Substitutions in a nanobody against a DUF2541 domain-containing protein

The target is a DUF2541 domain-containing protein from Sphingomonadales.

Target sequence: MKILPFLVLSLGATALGTATAAQAQAGWRTVGYKTVSRGSDRDTINLRGNMRDRQIRVCALNRPIHFTRLTVRFQNGGVQDLPVRRILNAGTCTAPQKLNGQRRNIAAVNMTYSRFAPGTLPIIRVQAR

Starting nanobody, numbered sequentially along the chain: QVQLQESGGGLVQAGGSLRLSCAASGTIVSRNDMGWYRQAPGKQREWVAGIFSEGGTPYADFVKGRFTISRDNAKNTVFLQMNSLKPEDTAVYYCNRLNQYEKDDYYPWGKGTQVTVSS

The predicted pose of the binder on its target:
């Protein structure tokens, strides 16, 4: 009788310390939101509470939206432009962006966007961590 | 492990009211963006209402003005007050966390609670 010992891949210990992707999933909070105004090409989301955060992203909750410009205003009056895609599909976000100066209080997010299809108005979430 | 238990559904006449409850264990609802979803036969599950950890309660257009989402942090429970119900509100209602958009991070879905609105 032939005996075939084939090595089954042993459970290699996954190295602790490759935590970058896991850290990116944790701690996102919705710190502001707004339903897009009908017939407007821009809106502002004023943020509430104490929000000293390192990163921001902007998300489409229920419908696609095309941002042409996104700008963060800080409580001290500073401004930071955020990179935008041509279209943000429902259930997706902009790439996370580090806020200039590490931990910042965000006063507002200013948005400019192009026309969207008739129907339900988009709801935009601002998330921070 | 997270468990979600929906309750409070039933049969009501059009124009009536129901209050749904979502009791959660294995998570803290006040630290998460939570929401209600519904699924009618032959349709995909659709978002109805949300309640954000930082506050704020967005609603889908088809239910705005009729439904109110809330939570009781001491009971670790999310609620959906449903007023002025219409036959098209007939569906199984589910609670869960809102999608965080980077990975599938929904909790295991509960059995849901059936809402049936008769003419």

All structures and binding changes here come from a computational model judging predicted interfaces, not from measurement.

F52G+E54D, in the nanobody's CDR2, comes out behind the starting design in the prediction. F52 lies against the target's T30, Y33 and R125, while E54 only grazes the strand around target T30. The mutant cannot be docked with confidence. Losing the aromatic ring is a plausible cause, although the shorter acid at 54 may contribute. Both substitutions are dropped.

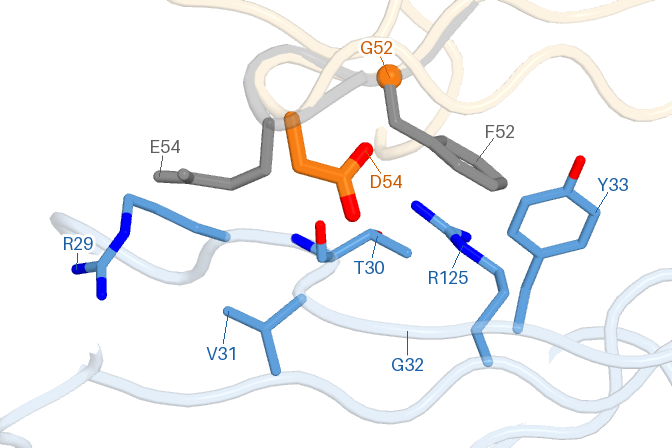
F52G+E54D overlaid on the earlier pose near target T30, Y33 and R125, with old side chains gray, new ones orange and target residues blue. Here and below, any dashes link polar atoms that lie close in one sampled model; the text counts only contacts that most of the models share.

With D33S+T57V+Q100H, predicted affinity rises. In CDR1, serine gives up D33's salt bridge to target R125 and hydrogen bond to target T30, and hydrogen-bonds to R125 instead. V57 in CDR2 keeps the backbone hydrogen bond to target Y33. In CDR3, H100 loses a backbone hydrogen bond to target R57 and just brushes target G91. The pose shifts, bringing framework D61 against target L121. No single substitution can take the credit, and all three enter the best design so far.

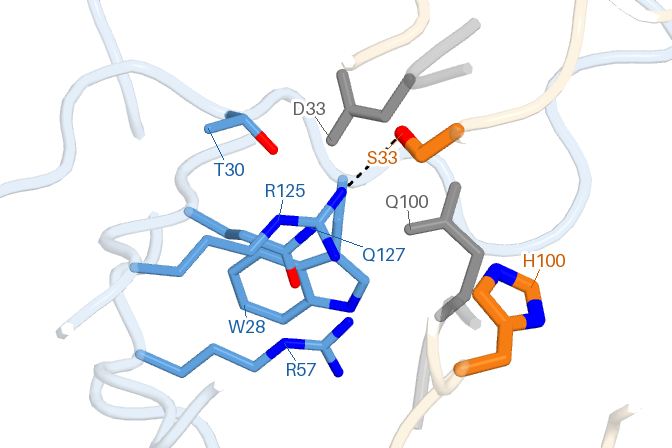
D33S and Q100H, with target T30, R57 and R125.

E54T+G56F is a far poorer predicted binder. In the best design so far, E54 rests on target R29 and T30 and hydrogen-bonds to the T30 backbone, while G56 sits at the edge of target Y33. No reliable pose emerges for the mutant. Threonine may be too short to replace glutamate, or phenylalanine may overcrowd the CDR2 turn.

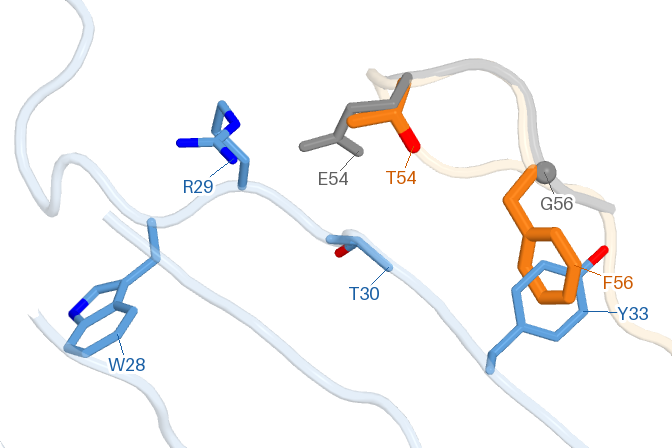
E54T+G56F overlaid on the earlier pose, beside target R29, T30 and Y33.

F52Y is predicted to diminish binding. Phenylalanine sits among target T30, Y33, L61 and R125. With tyrosine the nanobody docks differently, and the ring lies against target T35, T120 and L121, hydrogen-bonding to N62 and the L121 backbone. The original site may have no room or partner for the hydroxyl, and the new bonds apparently do not repay the move. F52 stays.

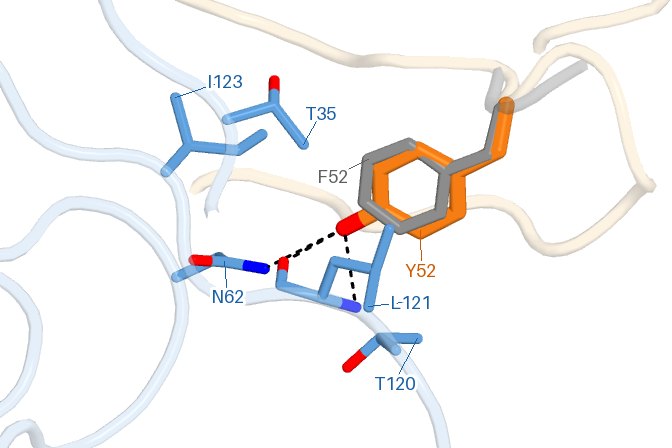
F52Y with target T35, N62, T120 and L121, the old binder overlaid on the new pose.

Predicted affinity falls sharply with E54Q+G56V, and the model finds no convincing complex. Glutamine keeps the length of E54 but removes its charge next to target R29. Valine puts a branched side chain near target Y33, where glycine may permit a tight backbone turn. Either could be responsible, and neither is kept.

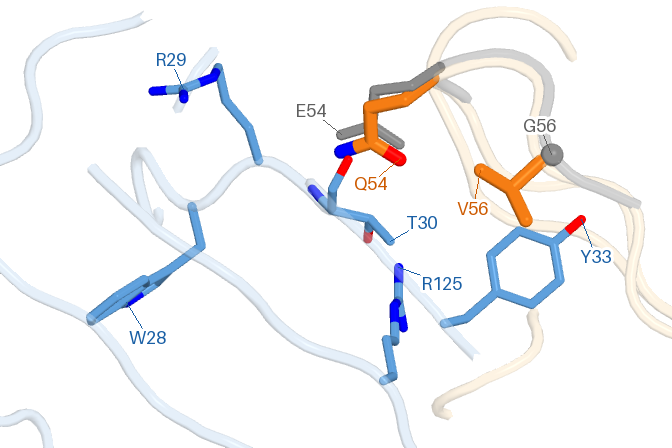
E54Q+G56V overlaid on the earlier pose, near target R29, T30 and Y33.

R31T+F52V comes out far behind in the prediction, with no dependable pose. R31 in CDR1 has no stable contact to lose, so suspicion falls on position 52. Valine is hydrophobic but probably too small to span the surface between target T30, Y33, L61 and R125.

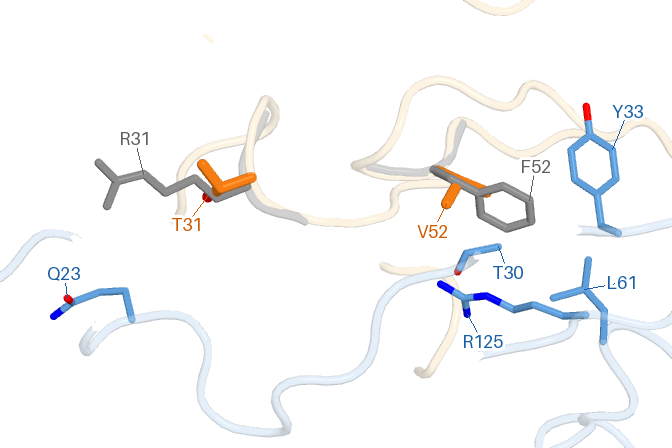
R31T+F52V overlaid on the earlier pose, with target T30, Y33, L61 and R125.

E102D leaves predicted affinity about level. This CDR3 glutamate forms a salt bridge with target R57 in the starting design, but in the best design so far it has no lasting contact, and neither does aspartate. Shortening an unengaged side chain appears to matter little, and E102 is retained.

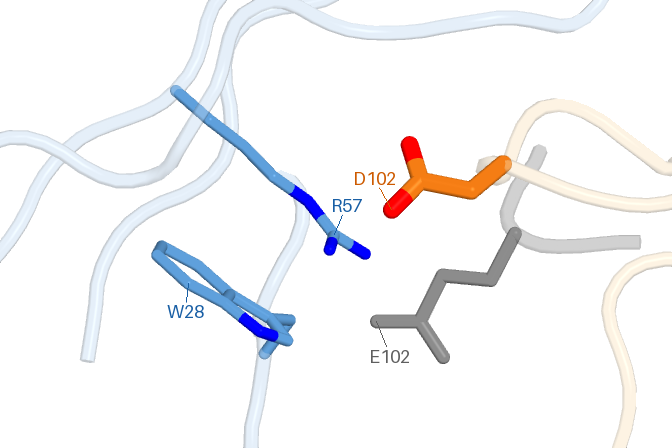
E102D, with target W28 and R57.

F52R is predicted to diminish binding greatly, and the mutant has no trustworthy pose. It replaces the ring that covers target Y33 and L61 with a flexible, positively charged side chain next to target R125. Lost packing and charge repulsion are both likely costs.

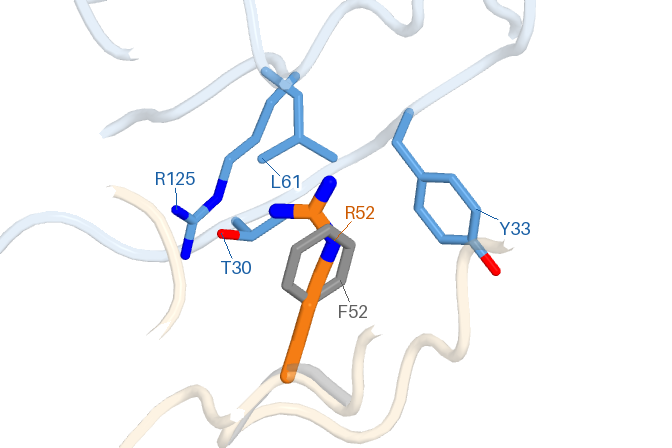
F52R overlaid on the earlier pose, among target T30, Y33, L61 and R125.

N99Q+D104E, both in CDR3, is a better predicted binder. N99 hardly reaches target G91, whereas the longer glutamine settles against it. Neither acid at 104 holds a contact. As the pose shifts, the nanobody's E54 gains a hydrogen bond to target T30 and its D61 gains one to target T120, while framework W47 loses its packing on target L61. Q99 is the more obvious contributor, but it is not tested alone. Both substitutions join the best design so far.

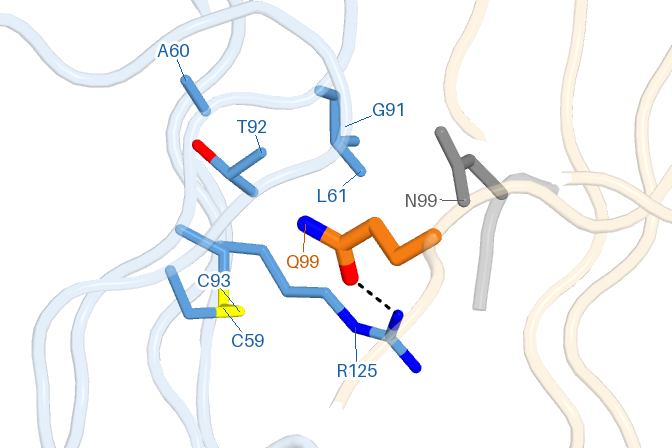
N99Q, with target G91, T92 and C93.

Y101W makes predicted affinity fall steeply. The CDR3 tyrosine lies against target R57 and C93, and with tryptophan the model cannot place the nanobody reliably. The larger ring may be hard to accommodate in this particular pose, so Y101 stays.

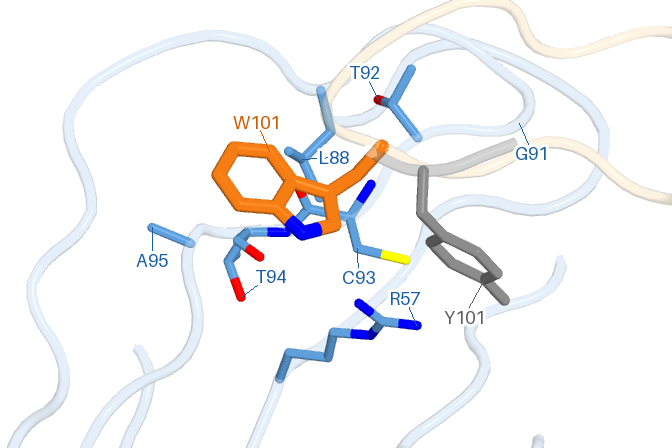
Y101W overlaid on the earlier pose, near target R57, G91 and C93.

S33D, which restores the starting residue, is predicted to boost binding. Serine's hydrogen bond to target R125 becomes a salt bridge, a natural pairing for an arginine. The pose shifts too: H100 now lies against target Q25 and hydrogen-bonds to it, while E54 leaves target R29. This single substitution shows that aspartate is favored here, even though serine arrived in a successful combination. D33 is carried into the best design so far.

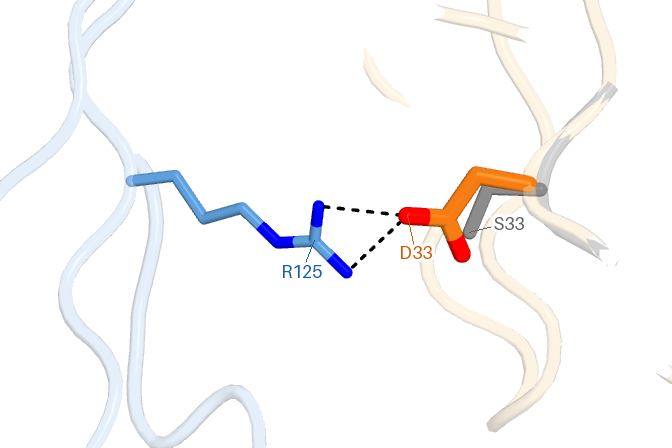
S33D and target R125, with the old binder overlaid on the new pose.

D33Y is a much poorer predicted binder and yields no credible complex. Tyrosine removes the charge that pairs with target R125 and adds considerable bulk. Since small, neutral serine still allows docking, size probably compounds the loss of the salt bridge.

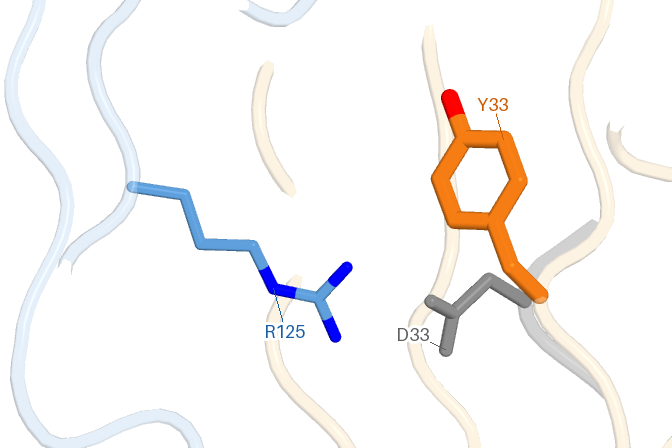
D33Y overlaid on the earlier pose, beside target R125.

R31T alone makes no appreciable difference to predicted binding. The pose shifts, but neither arginine nor threonine engages the target consistently, and R31 is kept. This supports blaming valine for the R31T+F52V result, although that mutant has a different background.

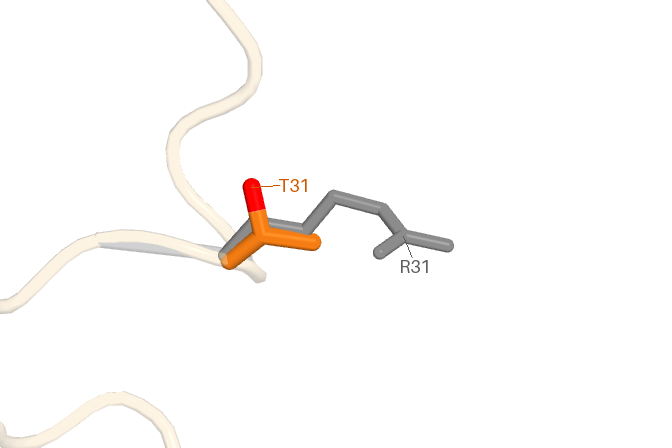
R31T, with the old binder overlaid on the new pose and no target residue close enough to show.

R31G+F52L+E54L comes out well behind in the prediction, without a reliable pose. E54 now rests on target T30, hydrogen-bonds to its side chain and backbone, and forms a salt bridge with target R125. Leucine can supply none of those polar interactions, and at 52 it lacks the flat face that phenylalanine offers target Y33. Glycine may also loosen CDR1, so the loss cannot be assigned to one position.

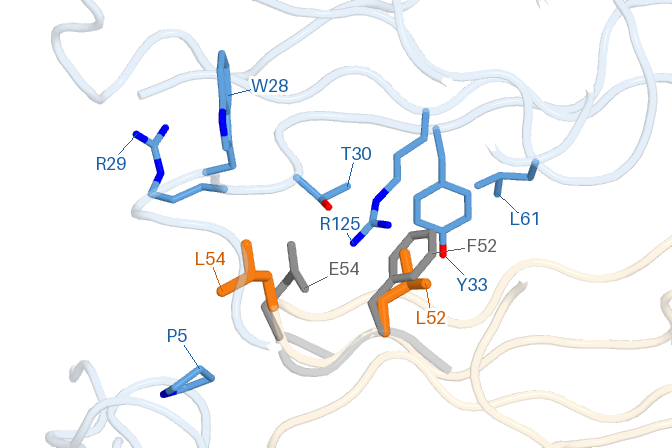
F52L and E54L overlaid on the earlier pose, with target T30, Y33, L61 and R125.

With D33S+Q99D, predicted affinity drops a long way and the docking becomes uncertain. Serine removes the salt bridge to target R125, and aspartate replaces the glutamine lying on target G91 with a shorter, charged group. The earlier design with S33 and Q99 still docks, which suggests that Q99D adds a penalty of its own.

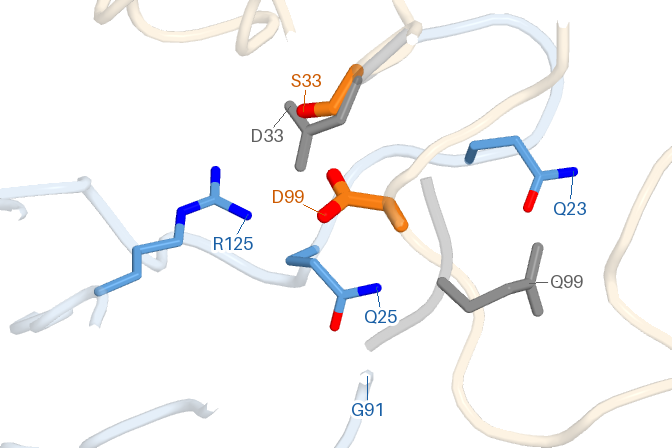
D33S+Q99D overlaid on the earlier pose, near target G91 and R125.

Y101W, now on the design carrying D33, comes out roughly even in the prediction. Here tyrosine lies on target P96, and its backbone hydrogen-bonds to that of target G91. Tryptophan keeps that bond and packs against target R57, T92 and C93, but the pose shifts and H100 lets go of target Q25. Gains and losses seem to cancel, and Y101 is retained. The contrast with the earlier Y101W mutant shows how a substitution's predicted effect can depend on the rest of the design.

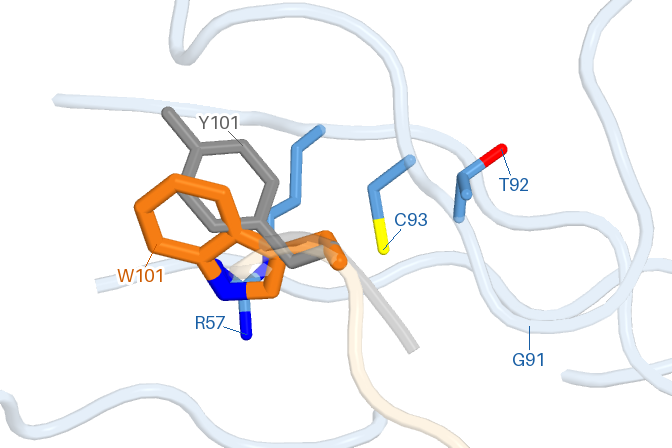
Y101W with target R57, G91, T92 and C93, the old binder overlaid on the new pose.

D33S+H100S+Y107F is predicted to diminish binding severely. The salt bridge from position 33 to target R125 becomes a hydrogen bond. H100 touches target Q25 and hydrogen-bonds to both Q25 and the target G91 backbone, whereas S100 merely skims G91. Position 107 in CDR3 has no persistent contact with either ring. In the shifted pose, E54 also loses its salt bridge to R125 and its bond to the T30 side chain. The combined loss of polar anchors probably explains the result, and the mutant is set aside.

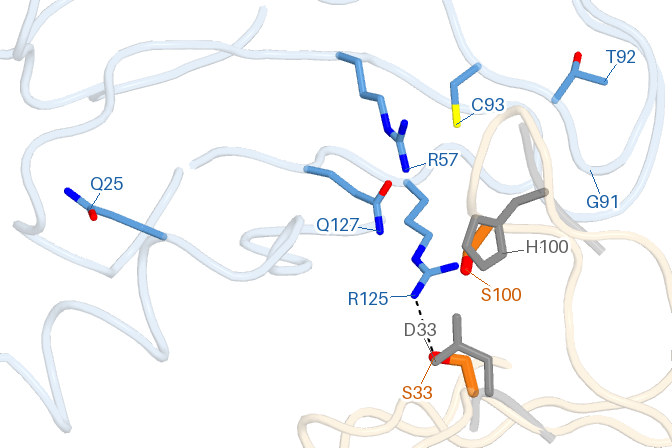
D33S and H100S, with target Q25, G91 and R125.

The best design overall is T57V+N99Q+Q100H+D104E, with D33 back in place. It is a far better predicted binder than the starting nanobody, and its interface is modelled with confidence.

Final sequence: QVQLQESGGGLVQAGGSLRLSCAASGTIVSRNDMGWYRQAPGKQREWVAGIFSEGGVPYADFVKGRFTISRDNAKNTVFLQMNSLKPEDTAVYYCNRLQHYEKEDYYPWGKGTQVTVSS

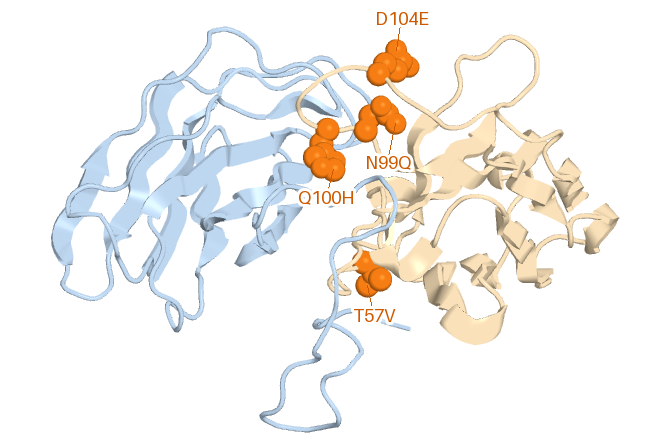
The final complex, with the target pale blue, the nanobody pale orange and side chains that differ from the start as orange spheres.

Against this target, the predictions favor acidic side chains around its R125: a compact aspartate at nanobody position 33, and a glutamate at 54 that also bonds to target T30. They favor phenylalanine at 52, covering target T30, Y33, L61 and R125. Nearby, the nanobody's W47 and P58 pack on target L61 and I123, and the V57 backbone bonds to target Y33. Framework D61 pairs with target R38 and bonds to target T120 and L121, with the nanobody's F62 also resting on T120. Positions 47, 58, 61 and 62 are never varied, so their preferences are untested.

In CDR3, the predictions favor glutamine at 99 against target G91, histidine at 100 reaching target Q25, and an aromatic residue at 101, with the backbones of 100 and 101 bonding to G91. Tyrosine is the safer choice at 101, since tryptophan is tolerated in only one background. The conservative change at 102 and threonine at 31 have little effect. The predictions argue against bulk at 33 and against shrinking F52 or giving it a hydroxyl or positive charge. Replacing E54 or G56, or shortening Q99 or H100, also looks unfavorable, although that evidence comes only from combined substitutions.